Scientist: The target is bacterial ribosome-binding factor A: MSSHRVERIRELLKREIGSVIRREFPVEELGLVSVNDVEVSGDLRHATVYVSILGTAEQQKQSVRRLQEQRWRIQDLVARSVVLKYMPVLRFVVDDSIARGTRVIQILEELERGQETPRTELNP

The starting minibinder is: SKLKKKIRKVKKKIAKLFKEGEKEGNFEEKLKKIFAVLEENANEEERKLHEKEGKVMVKAVKKDPSLFGPALLIILLNLADQLQ

A model of the two together, with the target as the first chain:
């Protein structure tokens, strides 16, 4: 499996998961939630979805909990809109703090070069 | 591709408006303009989402200006990635 194919799968999931969340969870309920990155396990059976949630620390915790509680519904809706051999099992994690600042710098640099921003390398 | 070029152009506009907001301190005005850029480039369904999101975000930044920072910028750029 080529690295370009894996990267396109990650980008497809990032886009579709983000879209499903925005349509299915009103911004008044969860706040503004966006998908920063999706990491897929080597066997393509599991995916960690890194989300940004604009709100208080309490709201962020509650919003991630609600996403995780609804992960099967989110997986089902995403699977309807993408063609994948396997739909990975999703896990949602808040992506904030220092790593977020580094990612902004990388995104801005990529916009200047015309490249997509690679996943920020972080130790969770 | 034509979609990737559109997304890049929208992201550049968002980043520019955001930097202007940081410099000028007119967070609500710039945030409204940012959501206008997203709406301009969105299909009807996405435009409706951006309208709701924009209203919520402008109110949030008005109440707490410290929200106008890196986390918000990342979210706005990710919204641009959702363009059809």
């Amino acid at each position: 499996m080529s690295s370009h194919r894996v990267e396109r799968i990650r980008e497809l999931l990032k886009r579709e998961i983000g879209s499903v969340i925005r349509r299915e969870f009103p911004v008044e309920e969860l706040g503004l939630v966006s998908v920063n990155d999706v990491e897929v396990s080597g066997d393509l059976r599991h995916a960690t979805v890194y989300v940004s949630i604009l709100g208080t620390a309490e709201q962020q915790k509650q919003s991630v909990r609600r996403l995780q509680e609804q992960r099967w519904r989110i997986q089902d809706l995403v699977a309807r809109s993408v063609v994948l051999k396997y739909m990975p099992v999703l896990r949602f994690v808040v992506d904030d703090s220092i790593a977020r600042g580094t990612r902004v710098i990388q995104i801005l640099e990529e916009l200047e070069r015309g490249q997509e921003t690679p996943r920020t390398e972080l130790n969770p | 591709s034509k979609l990737k070029k559109k997304i890049r152009k929208v992201k550049k506009k968002i980043a520019k408006l955001f930097k202007e907001g940081e410099k000028e301190g007119n967070f609500e005005e710039k945030l409204k303009k940012i959501f206008a850029v997203l709406e301009e480039n969105a299909n009807e369904e996405e435009r409706k989402l951006h309208e709701k999101e924009g209203k919520v975000m402008v109110k949030a930044v008005k109440k707490d200006p410290s929200l106008f920072g890196p986390a918000l910028l990342i979210i706005l750029l990710n919204l641009a990635d959702q363009l059809q």

Colleague: Every structure and binding change here is a computed prediction, not a measurement.

Scientist: With asparagine in place of the binder's Leu49 and isoleucine in place of Lys52, would it hold on more firmly?

Colleague: No, far less firmly, by prediction. The original residues only graze target Arg22, Arg23, Val27 and Glu28. This candidate has no reliable placement, so contacts cannot explain the drop.

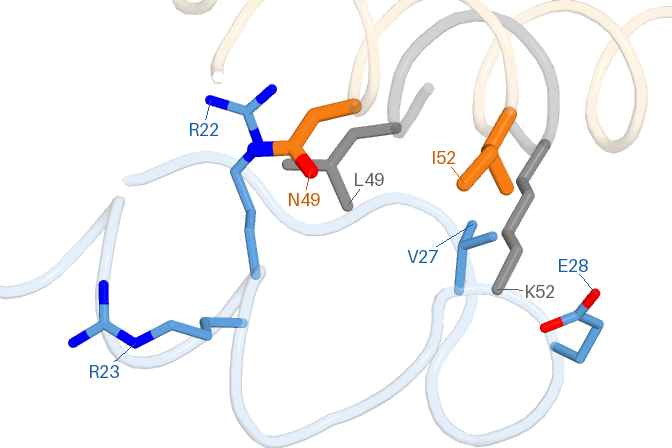
Asparagine 49 and isoleucine 52 (orange) replace the old side chains (gray) near target Arg22, Arg23, Val27 and Glu28 (blue). Only one of the repeated predictions is pictured each time, with dashes for its possible hydrogen bonds; the description keeps to bonds found in a majority of the models.

Scientist: True or false: arginine in place of Ile7 loosens binding.

Colleague: True, predicted binding is much weaker. Neither residue steadily touches the target, but the binder shifts, and its Glu46 and His50 lose their bonds to target Arg22. Arginine may disturb the binder's own packing.

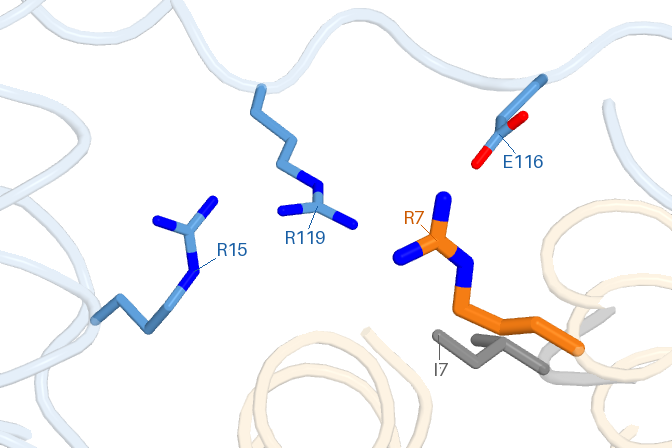
Arginine in place of Ile7, with target Arg15, Glu116 and Arg119.

Scientist: Which way does asparagine in place of Ala71 shift affinity?

Colleague: Upward, the prediction says. This fourth-helix position still rests against target Arg100 and adds hydrogen bonds to target Ser52 and the Ile53 backbone. The amide probably suits that strand's polar groups, and it carries forward.

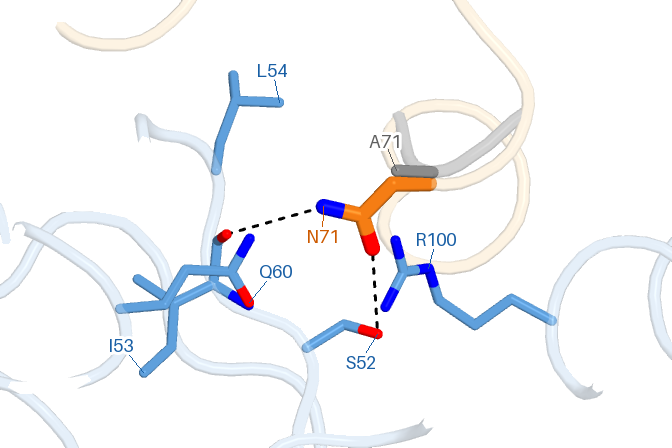
Asparagine in place of Ala71, with target Ser52, Ile53 and Arg100.

Scientist: Any penalty from tyrosine in place of Glu45 and asparagine in place of Ile75?

Colleague: Yes, a predicted penalty. Tyr45 settles against target Arg23, but position 75 loses target Ile53 and Leu54. A polar amide probably fits that greasy patch poorly, though neither mutation is tested alone.

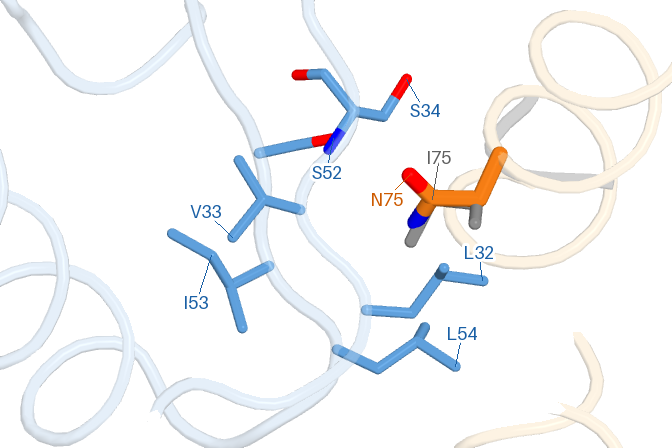
Asparagine in place of Ile75, with target Leu32, Ser34, Ile53 and Leu54.

Scientist: Is binding gained or reduced with arginine in place of Leu72?

Colleague: Neither; modelled binding is about unchanged, so leucine stays. Arginine keeps the contact with target Leu54 and hydrogen-bonds to target Gln60, but binder Asn71 loses both hydrogen bonds, perhaps cancelling any gain.

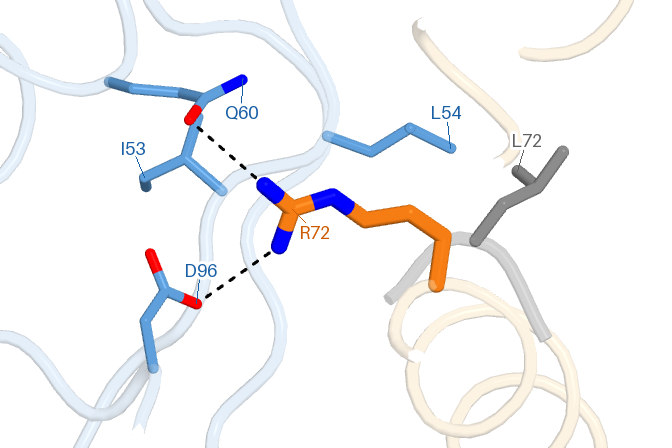
Arginine in place of Leu72, with target Leu54 and Gln60.

Scientist: Would glutamate in place of His50, arginine in place of Lys52 and glycine in place of Asn71 give a firmer hold?

Colleague: Yes, a firmer predicted hold. Position 50, on the third helix, goes from grazing target Arg22 to forming a salt bridge with it. Arg52 remains peripheral, and Gly71 gives up asparagine's hydrogen bonds. Charge pairing may help, but the credit cannot be divided. All three carry forward.

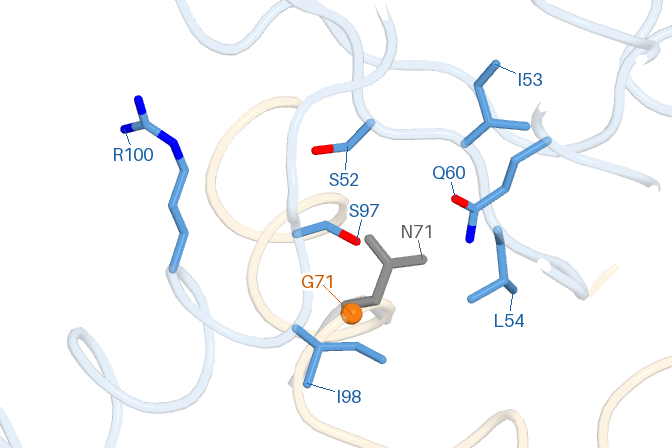
Glycine in place of Asn71, with target Ser52, Ile53, Leu54 and Ser97.

Scientist: True or false: glycine in place of Leu73, with leucine in place of Ile74, binds less tightly than the best design so far.

Colleague: True, as modelled. Position 73 loses target Ile105, while position 74 keeps target Val104 but loses Ser97 and Arg100. Thinner packing against that target helix may be responsible, and glycine can also loosen the binder's helix.

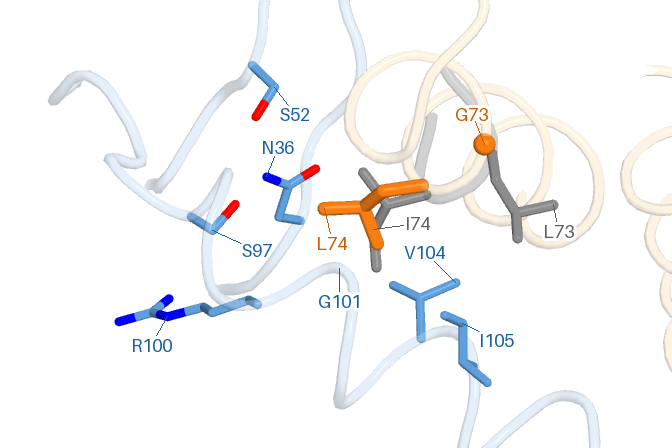
Glycine and leucine in place of Leu73 and Ile74, with target Arg100, Val104 and Ile105.

Scientist: Where does affinity go with leucine in place of Ile75 and glutamine in place of Asp81?

Colleague: Predicted affinity drops. Position 81 keeps its backbone hydrogen bond to target Arg15. Leu75 touches target Leu32 and Ser34 but loses Ser52, Ile53 and Leu54, suggesting that shape matters here as well as greasiness.

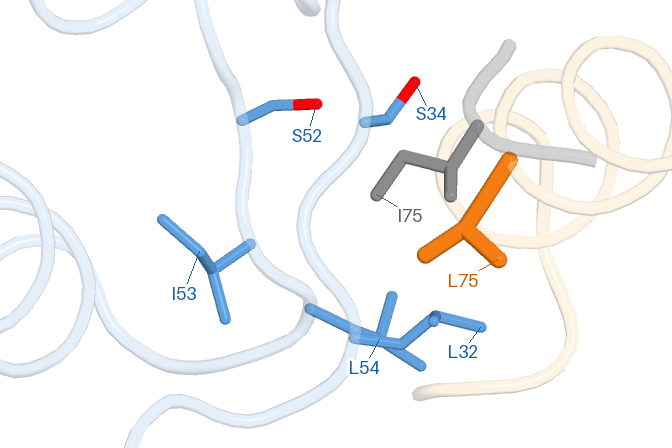
Leucine in place of Ile75, with target Leu32, Ser34 and Ser52 through Leu54.

Scientist: Any cost to tryptophan in place of Arg52 and glutamine in place of Asn78?

Colleague: Yes, a large computed cost. Trp52 gains a hydrogen bond to target Glu28, but position 78 loses those to target Ser34 and Asn36. Glutamine's extra carbon may misplace the amide, although tryptophan could contribute too.

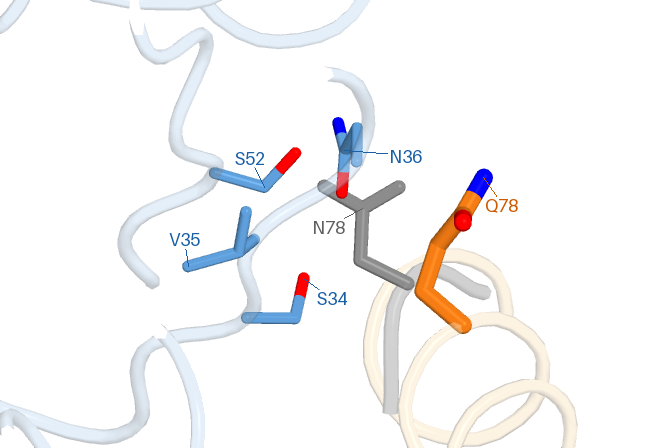
Glutamine in place of Asn78, with target Ser34, Val35 and Asn36.

Scientist: Is binding gained or reduced with alanine in place of Arg47, leucine in place of Glu50 and glutamate in place of Gln82?

Colleague: Reduced, by prediction. Position 47 has no lasting contact either way. The salt bridge to target Arg22 moves from position 50 to position 82, which previously hydrogen-bonded to it. That exchange does not clearly explain the loss.

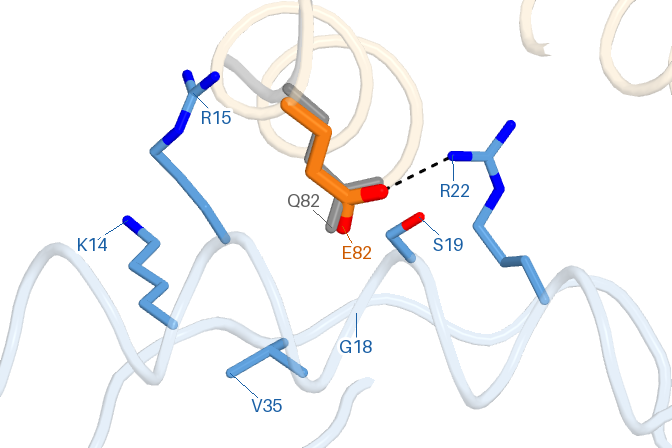
Glutamate in place of Gln82, with target Gly18 and Arg22.

Scientist: Would asparagine in place of Gly71 and leucine in place of Gln82 tighten the hold?

Colleague: No, the expected hold is about the same, and neither is kept. Asn71 regains its hydrogen bonds to target Ser52 and Ile53. Leu82 lies against target Arg15 and Gly18 but cannot hydrogen-bond to Arg22, so the effects may offset each other.

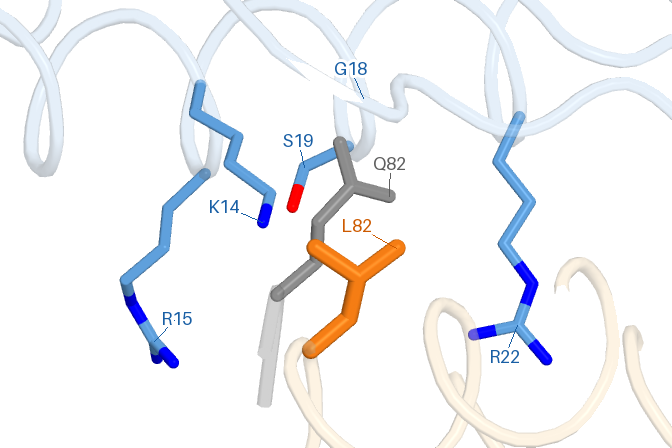
Leucine in place of Gln82, with target Arg15, Gly18 and Arg22.

Scientist: True or false: tryptophan in place of Phe18 and valine in place of Leu77 weaken binding.

Colleague: True, in the prediction. Neither aromatic residue steadily meets the target. Position 77 trades target Val104 for Ile107, and binder Ile75 loses target Ser52 and Ile53. Either mutation might alter how the fourth helix sits.

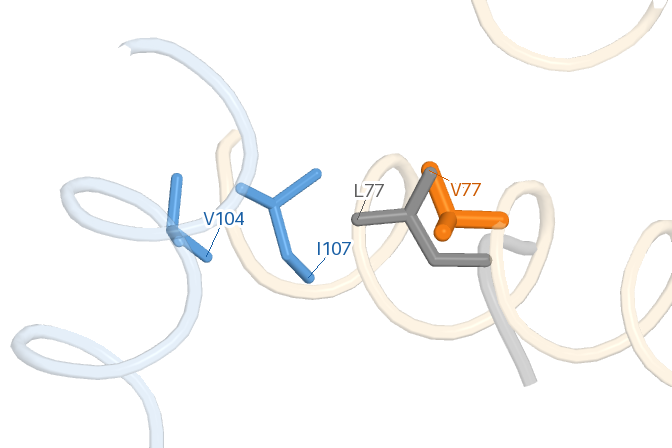
Valine in place of Leu77, with target Val104 and Ile107.

Scientist: Which way does affinity move with aspartate in place of Ile74 and tyrosine in place of Gln84?

Colleague: Downward, as computed. Asp74 hydrogen-bonds to target Ser52 but loses Ser97 and Arg100, and its charge probably suits target Val104 poorly. At the binder's end, position 84 loses only a faint contact with target Arg15.

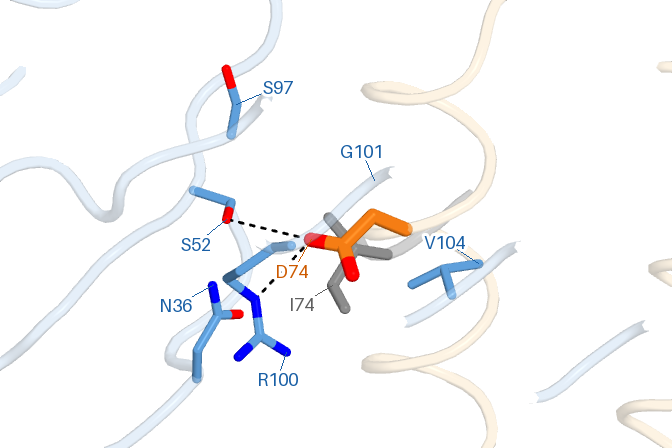
Aspartate in place of Ile74, with target Ser52, Arg100 and Val104.

Scientist: Any penalty from histidine in place of Glu50 and alanine in place of Met57?

Colleague: None; it's a predicted bonus. Yet His50 gives up the salt bridge to target Arg22, and Ala57 scarcely reaches target Leu32 and Leu54, where methionine rested. Meanwhile, binder Glu45 pairs with target Arg23, and binder Glu46 with both arginines. The smaller alanine may let the third helix settle differently, though its effect is not isolated. Both carry forward.

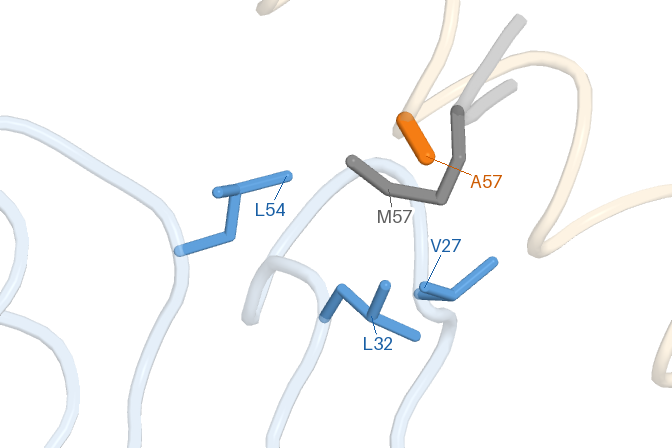
Alanine in place of Met57, with target Val27, Leu32 and Leu54.

Scientist: Is binding gained or reduced with lysine in place of Arg52?

Colleague: Neither; predicted binding roughly matches the best design so far, so arginine stays. Arg52 now forms a salt bridge with target Glu28, which lysine only brushes. That pairing apparently adds little.

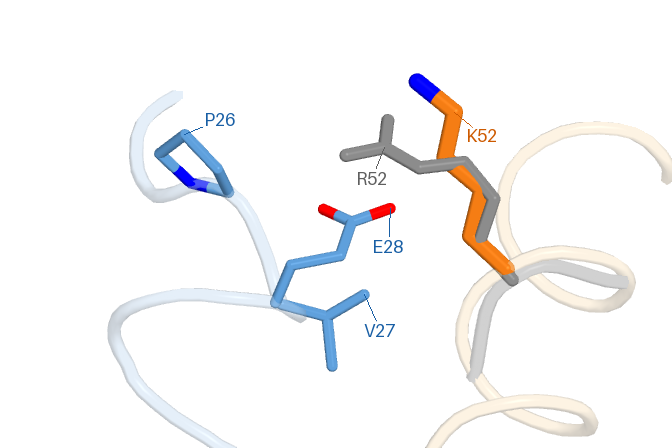
Lysine in place of Arg52, with target Val27 and Glu28.

Scientist: Would aspartate in place of Glu46, leucine in place of Ala57 and glutamine in place of Leu73 hold more firmly?

Colleague: No, far less firmly, as modelled. The shorter Asp46 keeps target Arg23 but loses Arg22, and Gln73 loses leucine's contacts with target Val104 and Leu108. Leu57 restores packing against target Leu32 and Leu54, but any of the three could contribute to the drop.

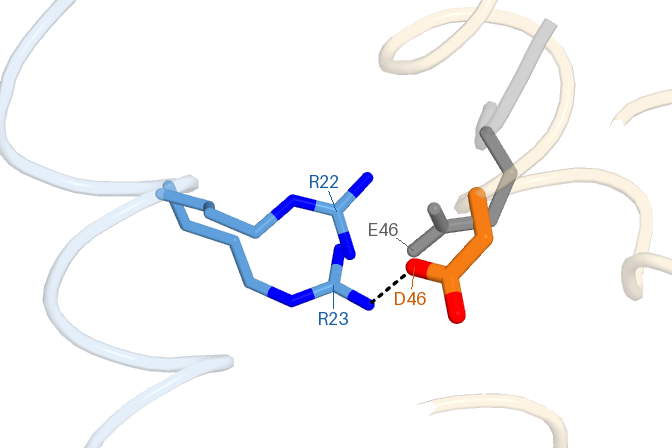
Aspartate in place of Glu46, with target Arg22 and Arg23.

Scientist: Which candidate ranks best overall?

Colleague: The one with arginine in place of the starting Lys52, alanine in place of Met57 and glycine in place of Ala71. Its interface is confidently modelled, and its predicted binding is far better than the start's: SKLKKKIRKVKKKIAKLFKEGEKEGNFEEKLKKIFAVLEENANEEERKLHEREGKVAVKAVKKDPSLFGPGLLIILLNLADQLQ

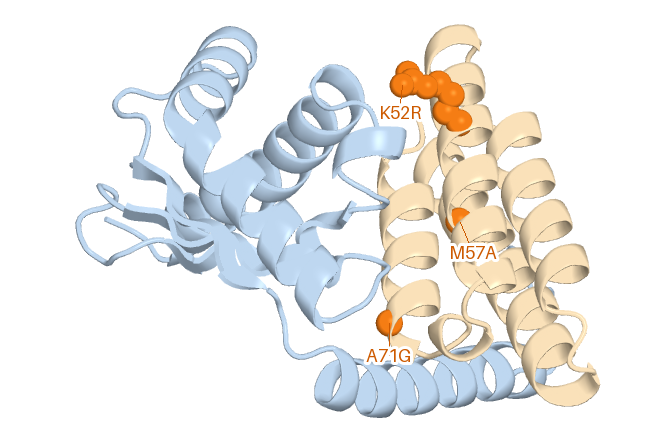
The final complex, with the target pale blue, the binder pale orange and side chains differing from the start as orange spheres.

Scientist: What does this target want from a binder?

Colleague: The predictions favor a closely fitted fourth helix: isoleucine at 75 against target Leu32, Ile53 and Leu54, asparagine at 78 bonding to target Ser34 and Asn36, and hydrophobic Leu73 and Ile74 around target Val104. On the third helix, they favor glutamates at 45, 46 and 53 facing target Arg22 and Arg23, with a small residue at 57. At 71, asparagine improves on alanine, and glycine also serves.

They disfavor arginine at binder position 7, polar residues at 73 through 75, and even modest changes of length or branching at 46, 75, 77 and 78. Most of those mutations come in combinations, so the preferences at single positions remain inferences.